Side-chain replacements in an antibody Fv against a RelE/ParE family toxin

The surface this antibody covers is a patchwork of helix, loop and strand, with exposed hydrophobic side chains lying among serines and charged residues. It belongs to a type II toxin-antitoxin system RelE/ParE family toxin from Idiomarinaceae. All structures and changes in binding described here are predictions, not measurements.

Target sequence: MAYKLSSLAAEDFAEIYEYTLVNFGELHAQSYLLDLEKIMDLLVSSPMIGYECDDISEGVRRFNHNHHALFYRIIKKDNLSSDVVIVRILHQQMNPHLYFPS

Starting Fv: VH: QVQLQESGPGLVKPSQTLSLTCTVSGGSISDEKDIWSWIRQPPGKGLEWIGVINVKGNALYSPSLKSRVSISWDTSKNQFSLKLSSVTPADTAVYYCARIDFKDGSAVFEYWGQGTMVTVSS VL: QSALTQPPSVSGTPGQSVTISCAGANNPLFPGYSRSWYQQLPGTAPKLMIYKNSKRPSGIPDRFSGSKSGNTASLTISGLQAEDEADYYCASPDSDVPGVFGTGTKLTVL

Backbone model:
Amino acid sequence: MAYKLSSLAAEDFAEIYEYTLVNFGELHAQSYLLDLEKIMDLLVSSPMIGYECDDISEGVRRFNHNHHALFYRIIKKDNLSSDVVIVRILHQQMNPHLYFPS
Amino acid sequence: QVQLQESGPGLVKPSQTLSLTCTVSGGSISDEKDIWSWIRQPPGKGLEWIGVINVKGNALYSPSLKSRVSISWDTSKNQFSLKLSSVTPADTAVYYCARIDFKDGSAVFEYWGQGTMVTVSS
Amino acid sequence: QSALTQPPSVSGTPGQSVTISCAGANNPLFPGYSRSWYQQLPGTAPKLMIYKNSKRPSGIPDRFSGSKSGNTASLTISGLQAEDEADYYCASPDSDVPGVFGTGTKLTVL
């Protein structure tokens, strides 16, 4: 299994890096993004670990990390193989309903 | 039927490293989706999650213990281990290993070892 | 580290119903996160009693029921029996992998 970032999640990831870099410096920004990547690796290998958030968007799961929440989907590719798509990475103070179409 | 058993020394001196092993037996224990956890309970107090690991070695730790803890998996022995460095008397607890199961898409701790008491004392 | 608050103790007499609350305060788990409940008999490991707010694993008597309203979950034990005397913990997902346990409640059967 492998993970992919949606275009919006890739923008979210870049914005988190830039914000952290500007406010906390390069070492902290690199460390925070490495931790996010470790979480994405965990989600790829154990995708059922995240919390089901069908009330936000059907089939979406959520996993919190520090000040952010990773929202993702499990996508069946063929037979028994699956991928994980990170659909958004939002600050935990944000209302996620505003970032998923109904 | 999955069974878990903790093992390790019951007494550890302050500043040393606490080292425990969980031996997993029975059932299908090599499923790549399985997630394994350490949890502790100080005497007379509540349960405290320590961390998790999967069989691929991806681990995540409680923020309060992250700087002192590591969890590792030995697939050849069907064992996973806890190391907690620089222990103090506050680390005295019953240590449990557990497996995380998914029931209707929800993660739960369904299978637990019987627990092992670790005392940190001079 | 616990963001789930339970009363330290509750008590009841045989045949009564008791309710144990589990409130998330200052917790990113609100709302939408489910609760699970564990029973811990003295000297033993915890046992799963309720998952997904209200579901019982196979073998758990239906006198154990769970519910959740907003940020607060409840475990109700009807027809209380002496064997129900134990510690009870709620749990929920959090920023840590599903390891947020409540503060625990000692149930005494009088």

Binder residues are marked VH or VL and numbered sequentially along each chain, not by an antibody scheme. Each round is built on and compared with the running best, initially the starting Fv.

Round 1 pairs VH F102L with VL Y33R and is computed to be strongly unfavorable. Beforehand, VH F102 in CDR-H3 rests on target M48 and I49, while VL Y33 in CDR-L1 lies against target Y51 and R62 and hydrogen bonds to R62 and N64. The variant cannot be placed reliably. An arginine near target R62 may be repelled, but either replacement could be responsible.

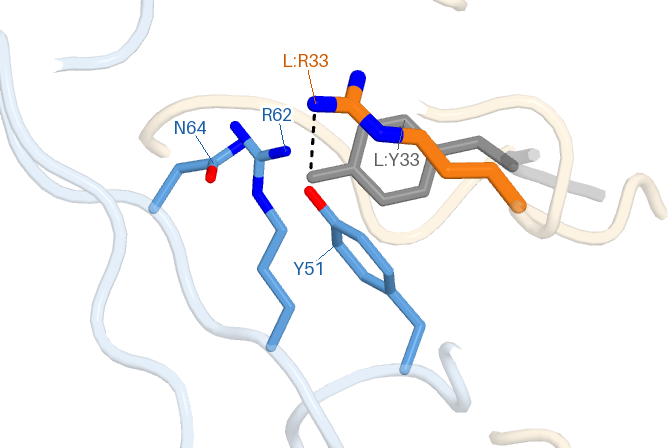
VL Y33R near target Y51, R62 and N64, with the old side chain gray, the new one orange and target residues blue. Here and below, any dashes link polar atoms that lie close in one sampled model; the text counts only contacts that most of the models share.

In round 2, VH L60W comes out far behind in the prediction. The CDR-H2 leucine sits against target I39, L42 and F63, and no dependable binding geometry emerges with tryptophan. Although this patch is hydrophobic, it probably lacks room for an indole.

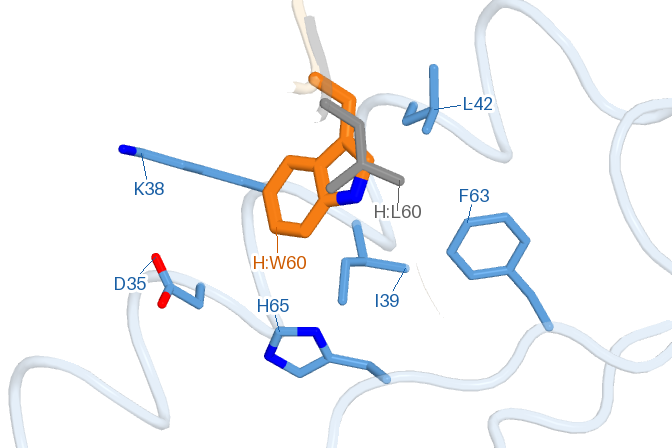
VH L60W beside target I39, L42 and F63.

Round 3, VL S95H, is expected to give a weaker binder. This CDR-L3 serine touches target N64. A rigid imidazole may fit awkwardly there, though the new complex is too uncertain to tell.

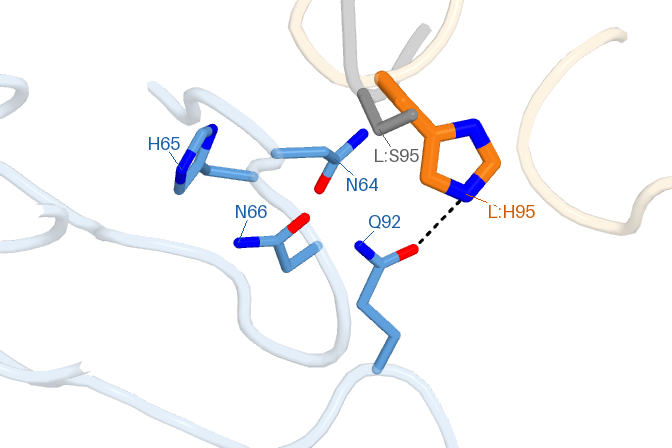
VL S95H beside target N64, H65 and N66.

With VL Y33P in round 4, the modelled interface improves, and this becomes the running best. Proline keeps the contact with target Y51 but gives up those with R62 and N64. The VL G32 backbone also loses its hydrogen bond to target Y51, while VL D96 gains contact with target H65. The lost bonds appear dispensable, perhaps because proline holds CDR-L1 in a useful shape.

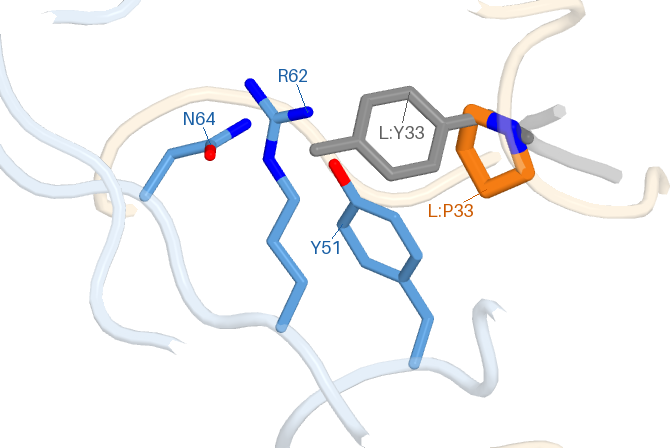
VL Y33P with target Y51, R62 and N64.

Round 5 combines VH N54K and VL S95E, and the result is far inferior by the score. In the running best, VH N54 in CDR-H2 hydrogen bonds to target S45 and S46, and VL S95 to the backbone of target N66. Long, charged side chains may be unable to reproduce these short links, but there is no trustworthy structure and the two effects cannot be separated.

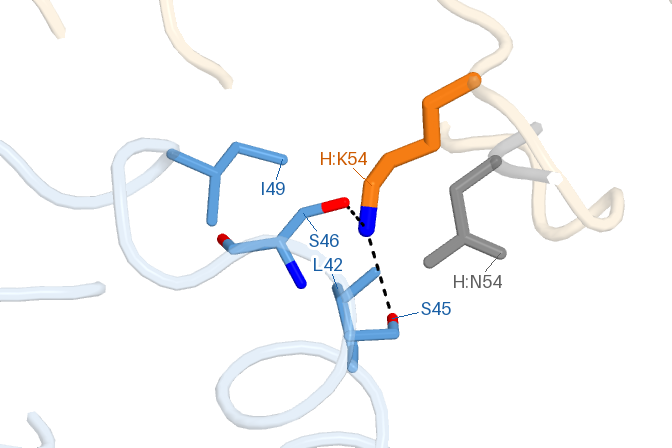
VH N54K near target S45 and S46.

VH G105Q and VL F30Y, in round 6, leave predicted binding essentially unchanged. The CDR-H3 glutamine keeps glycine's backbone hydrogen bond to target R61, adds another through its side chain, and reaches target M48 and E52. In CDR-L1, the tyrosine only grazes target R62, where phenylalanine makes firmer contact. Neither is kept.

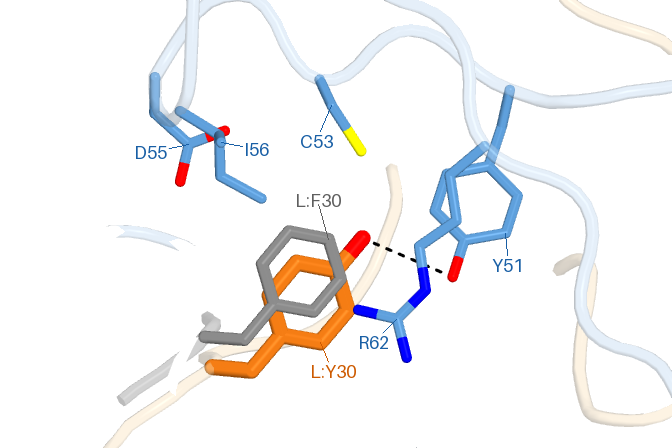
VL F30Y among target Y51, D55 and R62.

Round 7 tests VL F30Y alone, and it comes out level in the prediction. This time the ring meets target Y51, C53 and I56 as well as R62. The wider footprint brings no computed benefit, so phenylalanine stays.

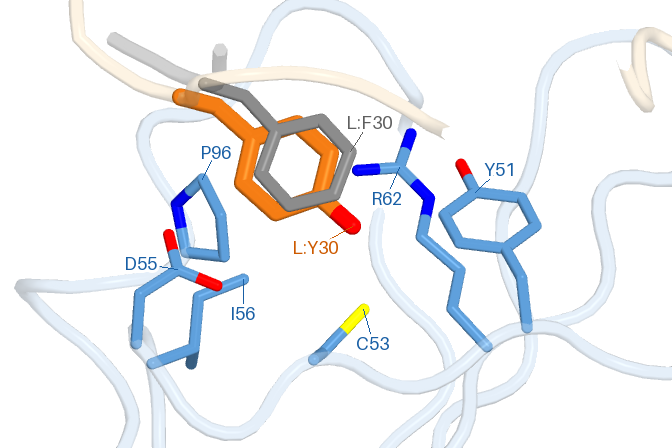
VL F30Y with target Y51, C53, I56 and R62.

In round 8, VH G105Y with VL P31A is computed to be unfavorable. Tyrosine retains the backbone bond to target R61 and adds packing against M48 and E52, but alanine in CDR-L1 largely loses proline's contact with target D55. VL P93 also leaves target Y51, and VL D96 loses its bond to the target N66 backbone. A loosened VL grip is plausible, although neither replacement is isolated.

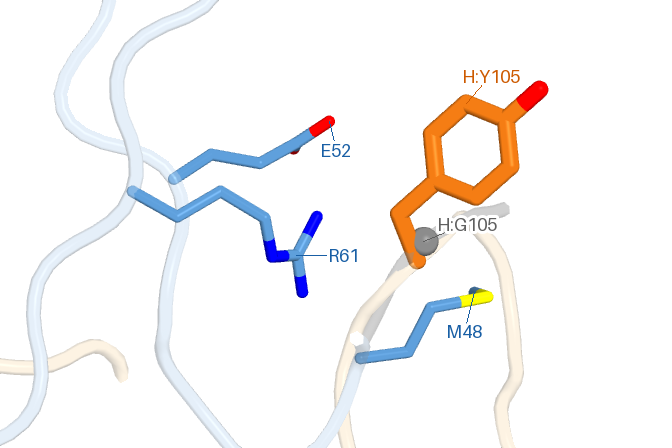
VH G105Y near target M48, E52 and R61.

Round 9 makes the single replacement VH G105K, which ties by the score. Lysine also lies along target M48 and E52 with the backbone bond to R61 intact, but shows no salt bridge to the glutamate. The cost of ordering a flexible side chain may offset the added contact, and the running best stands.

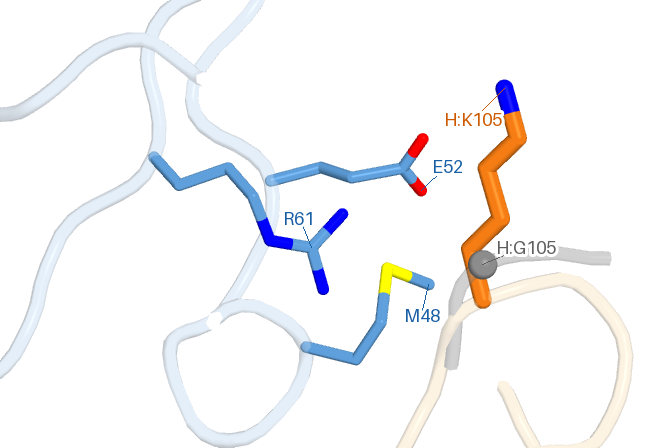
VH G105K near target M48, E52 and R61.

Round 10 brings VH N58L and VL D96W, and the pair comes out ahead in the prediction. In CDR-H2, leucine drops asparagine's hydrogen bond to target S45 and covers D41 as well as L42. In CDR-L3, aspartate's bonds to target N64, H65 and N66 give way to tryptophan lying against I49 and F63. VL P93 and P98 lose their contacts with target Y51 and I49, respectively. Burying hydrophobic surface probably outweighs these losses, though the credit belongs to the pair. Both are carried forward.

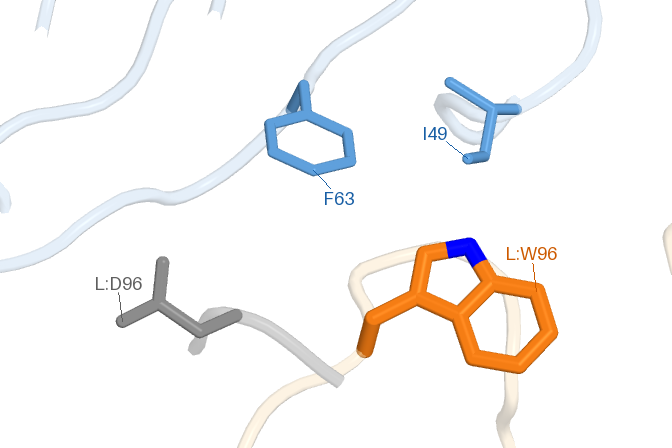
VL D96W with target I49 and F63, the old binder superimposed on the new pose.

VH V55Y together with VH G105K, in round 11, is expected to make a stronger binder, and both join the running best. The CDR-H2 valine has no consistent target contact, whereas tyrosine reaches target S45. Lysine again adds target M48 and E52, while contacts lapse between VH I35 and target S46 and between VL F30 and target Y51. Since lysine alone is neutral in round 9, tyrosine may be the main contributor, but the background has changed since then.

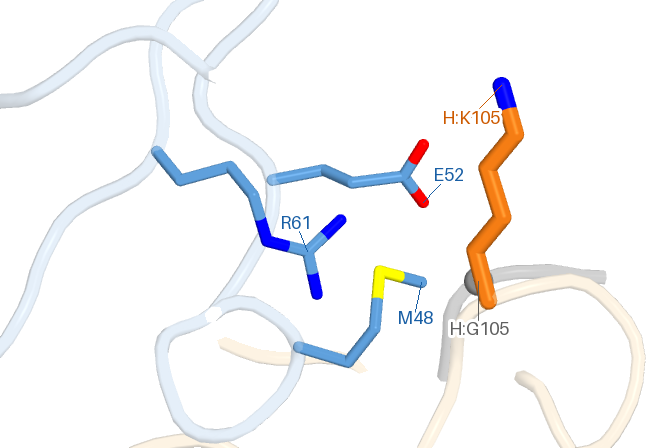
VH G105K alongside target M48, E52 and R61.

Round 12, VH L58F plus VL L29F, is computed to be neutral and is not adopted. VH F58 adds target K38 to D41 and L42. In CDR-L1, VL F29 keeps target N95 and gains M94 but loses a backbone bond to H97. VL F30 picks up target Y51 and C53, while VH L60 leaves target L42 and framework VH K66 loses its salt bridge to target D35. The larger rings seem simply to redistribute contact.

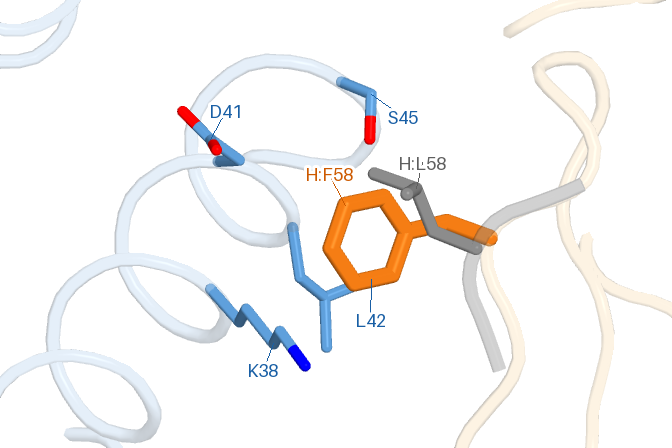
VH L58F beside target K38, D41 and L42.

With VH I35V and VH L60D in round 13, the modelled interface is about as good as before, and the running best stays. The shorter CDR-H1 valine only brushes target S46 and I49, where isoleucine rests on I49. Aspartate trades target L42 and F63 for I39 and a hydrogen bond to H65, and VH N54 now touches target L42. VH position 60 therefore seems more sensitive to bulk than to polarity.

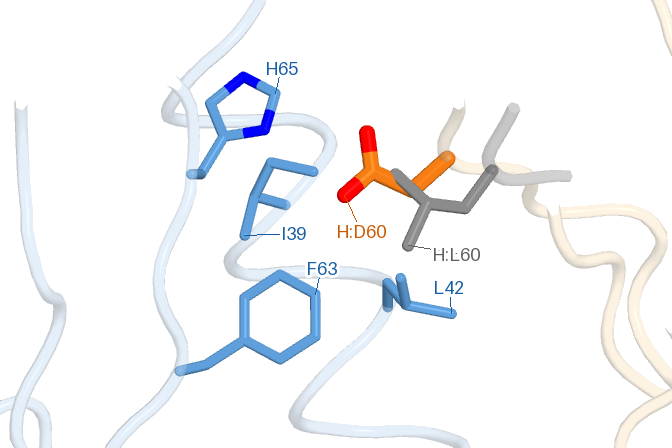
VH L60D among target I39, L42, F63 and H65.

Round 14 tries VL P28D and VL W96N, with no clear change in predicted binding. Neither residue at VL 28 in CDR-L1 engages the target steadily. Asparagine surrenders tryptophan's packing on target I49 and F63 and its bond to the I49 backbone, merely skimming F63 through N66, while VH I35 regains target S46. The contacts do not explain why this costs so little. Neither replacement is retained.

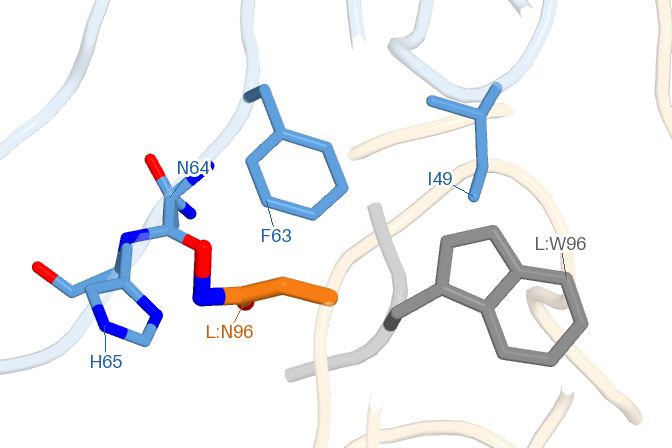
VL W96N near target I49, F63, N64 and H65.

In round 15, VH N54Q and VL G32M make the modelled interface deteriorate sharply, leaving no credible bound arrangement. Glutamine's extra methylene may misplace the amide that bonds to target S45 and S46. Equally, the CDR-L1 glycine, in only faint contact with target Y51, may allow a backbone shape that methionine cannot adopt.

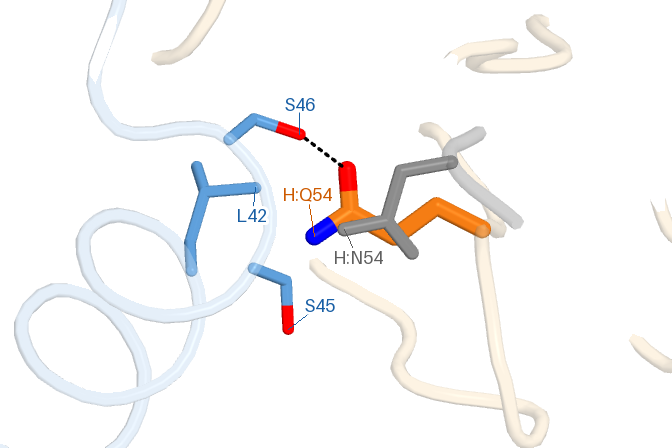
VH N54Q with target L42, S45 and S46.

Round 16 pairs VH F102P with VL W96F and draws even by the score, so neither is taken up. Proline keeps target M48 but loses I49, and phenylalanine meets target H65 instead of I49 and F63. VH K105 also leaves target M48. Compensation may come from VH I35 touching target S46 and a new bond from the VH A59 backbone to target K38.

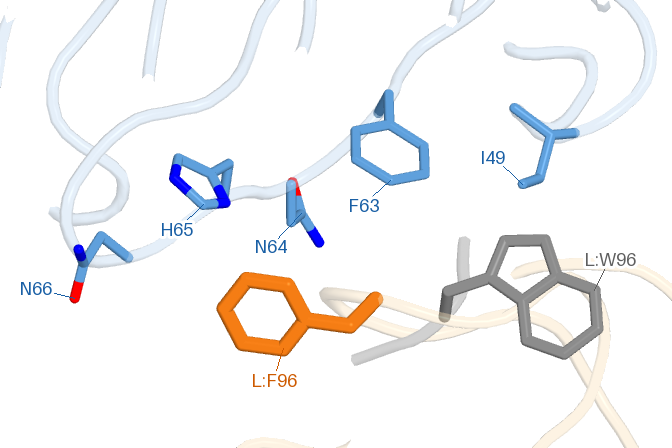
VL W96F beside target I49, F63 and H65.

VL S95M and VL V97Q, in round 17, are expected to bind about as well as the running best, which is retained. Methionine loses serine's slight contact with target N64, while glutamine settles against N64 more fully than valine does. Elsewhere in CDR-L3, VL P93 regains target Y51 and VL D94 hydrogen bonds to target N64, without computed gain.

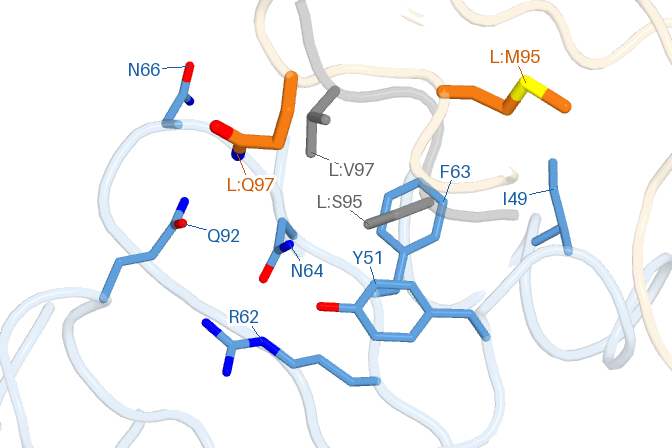
VL V97Q and VL S95M near target Y51, N64 and N66.

The best design overall is that of round 11, carrying VH V55Y, N58L and G105K with VL Y33P and D96W. It comes out far ahead of the start in the prediction, and its interface is modelled with moderate confidence.

Final Fv: VH: QVQLQESGPGLVKPSQTLSLTCTVSGGSISDEKDIWSWIRQPPGKGLEWIGVINYKGLALYSPSLKSRVSISWDTSKNQFSLKLSSVTPADTAVYYCARIDFKDKSAVFEYWGQGTMVTVSS VL: QSALTQPPSVSGTPGQSVTISCAGANNPLFPGPSRSWYQQLPGTAPKLMIYKNSKRPSGIPDRFSGSKSGNTASLTISGLQAEDEADYYCASPDSWVPGVFGTGTKLTVL

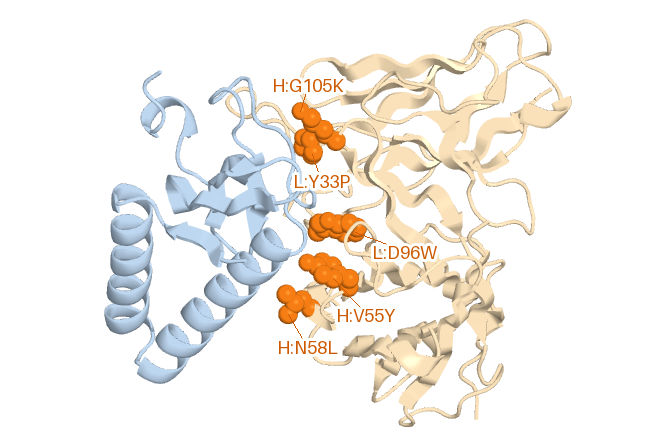
The final complex, with the target pale blue, the binder pale orange and side chains that differ from the start as orange spheres.

The predictions favor hydrophobic cover for target L42, M48, I49 and F63, supplied here by leucines at VH 58 and 60 and aromatics at VH 102 and VL 96, though each position tolerates an alternative in some pairing. They also favor proline at VL 33 against target Y51, and tyrosine at VH 55 over target S45 together with lysine at VH 105 along target M48 and E52. Polar support comes from the short amide of VH N54 at target S45 and S46, and from salt bridges joining VH K66 to target D35 and VL K52 to target E52.

They argue against tryptophan at VH 60 and histidine at VL 95. Longer side chains at VH 54 also look risky, as do VH F102L with VL Y33R and VH G105Y with VL P31A, but that evidence comes only from paired replacements. Extra contacts alone, as at VL 30 or VH 105, are not enough to improve predicted binding.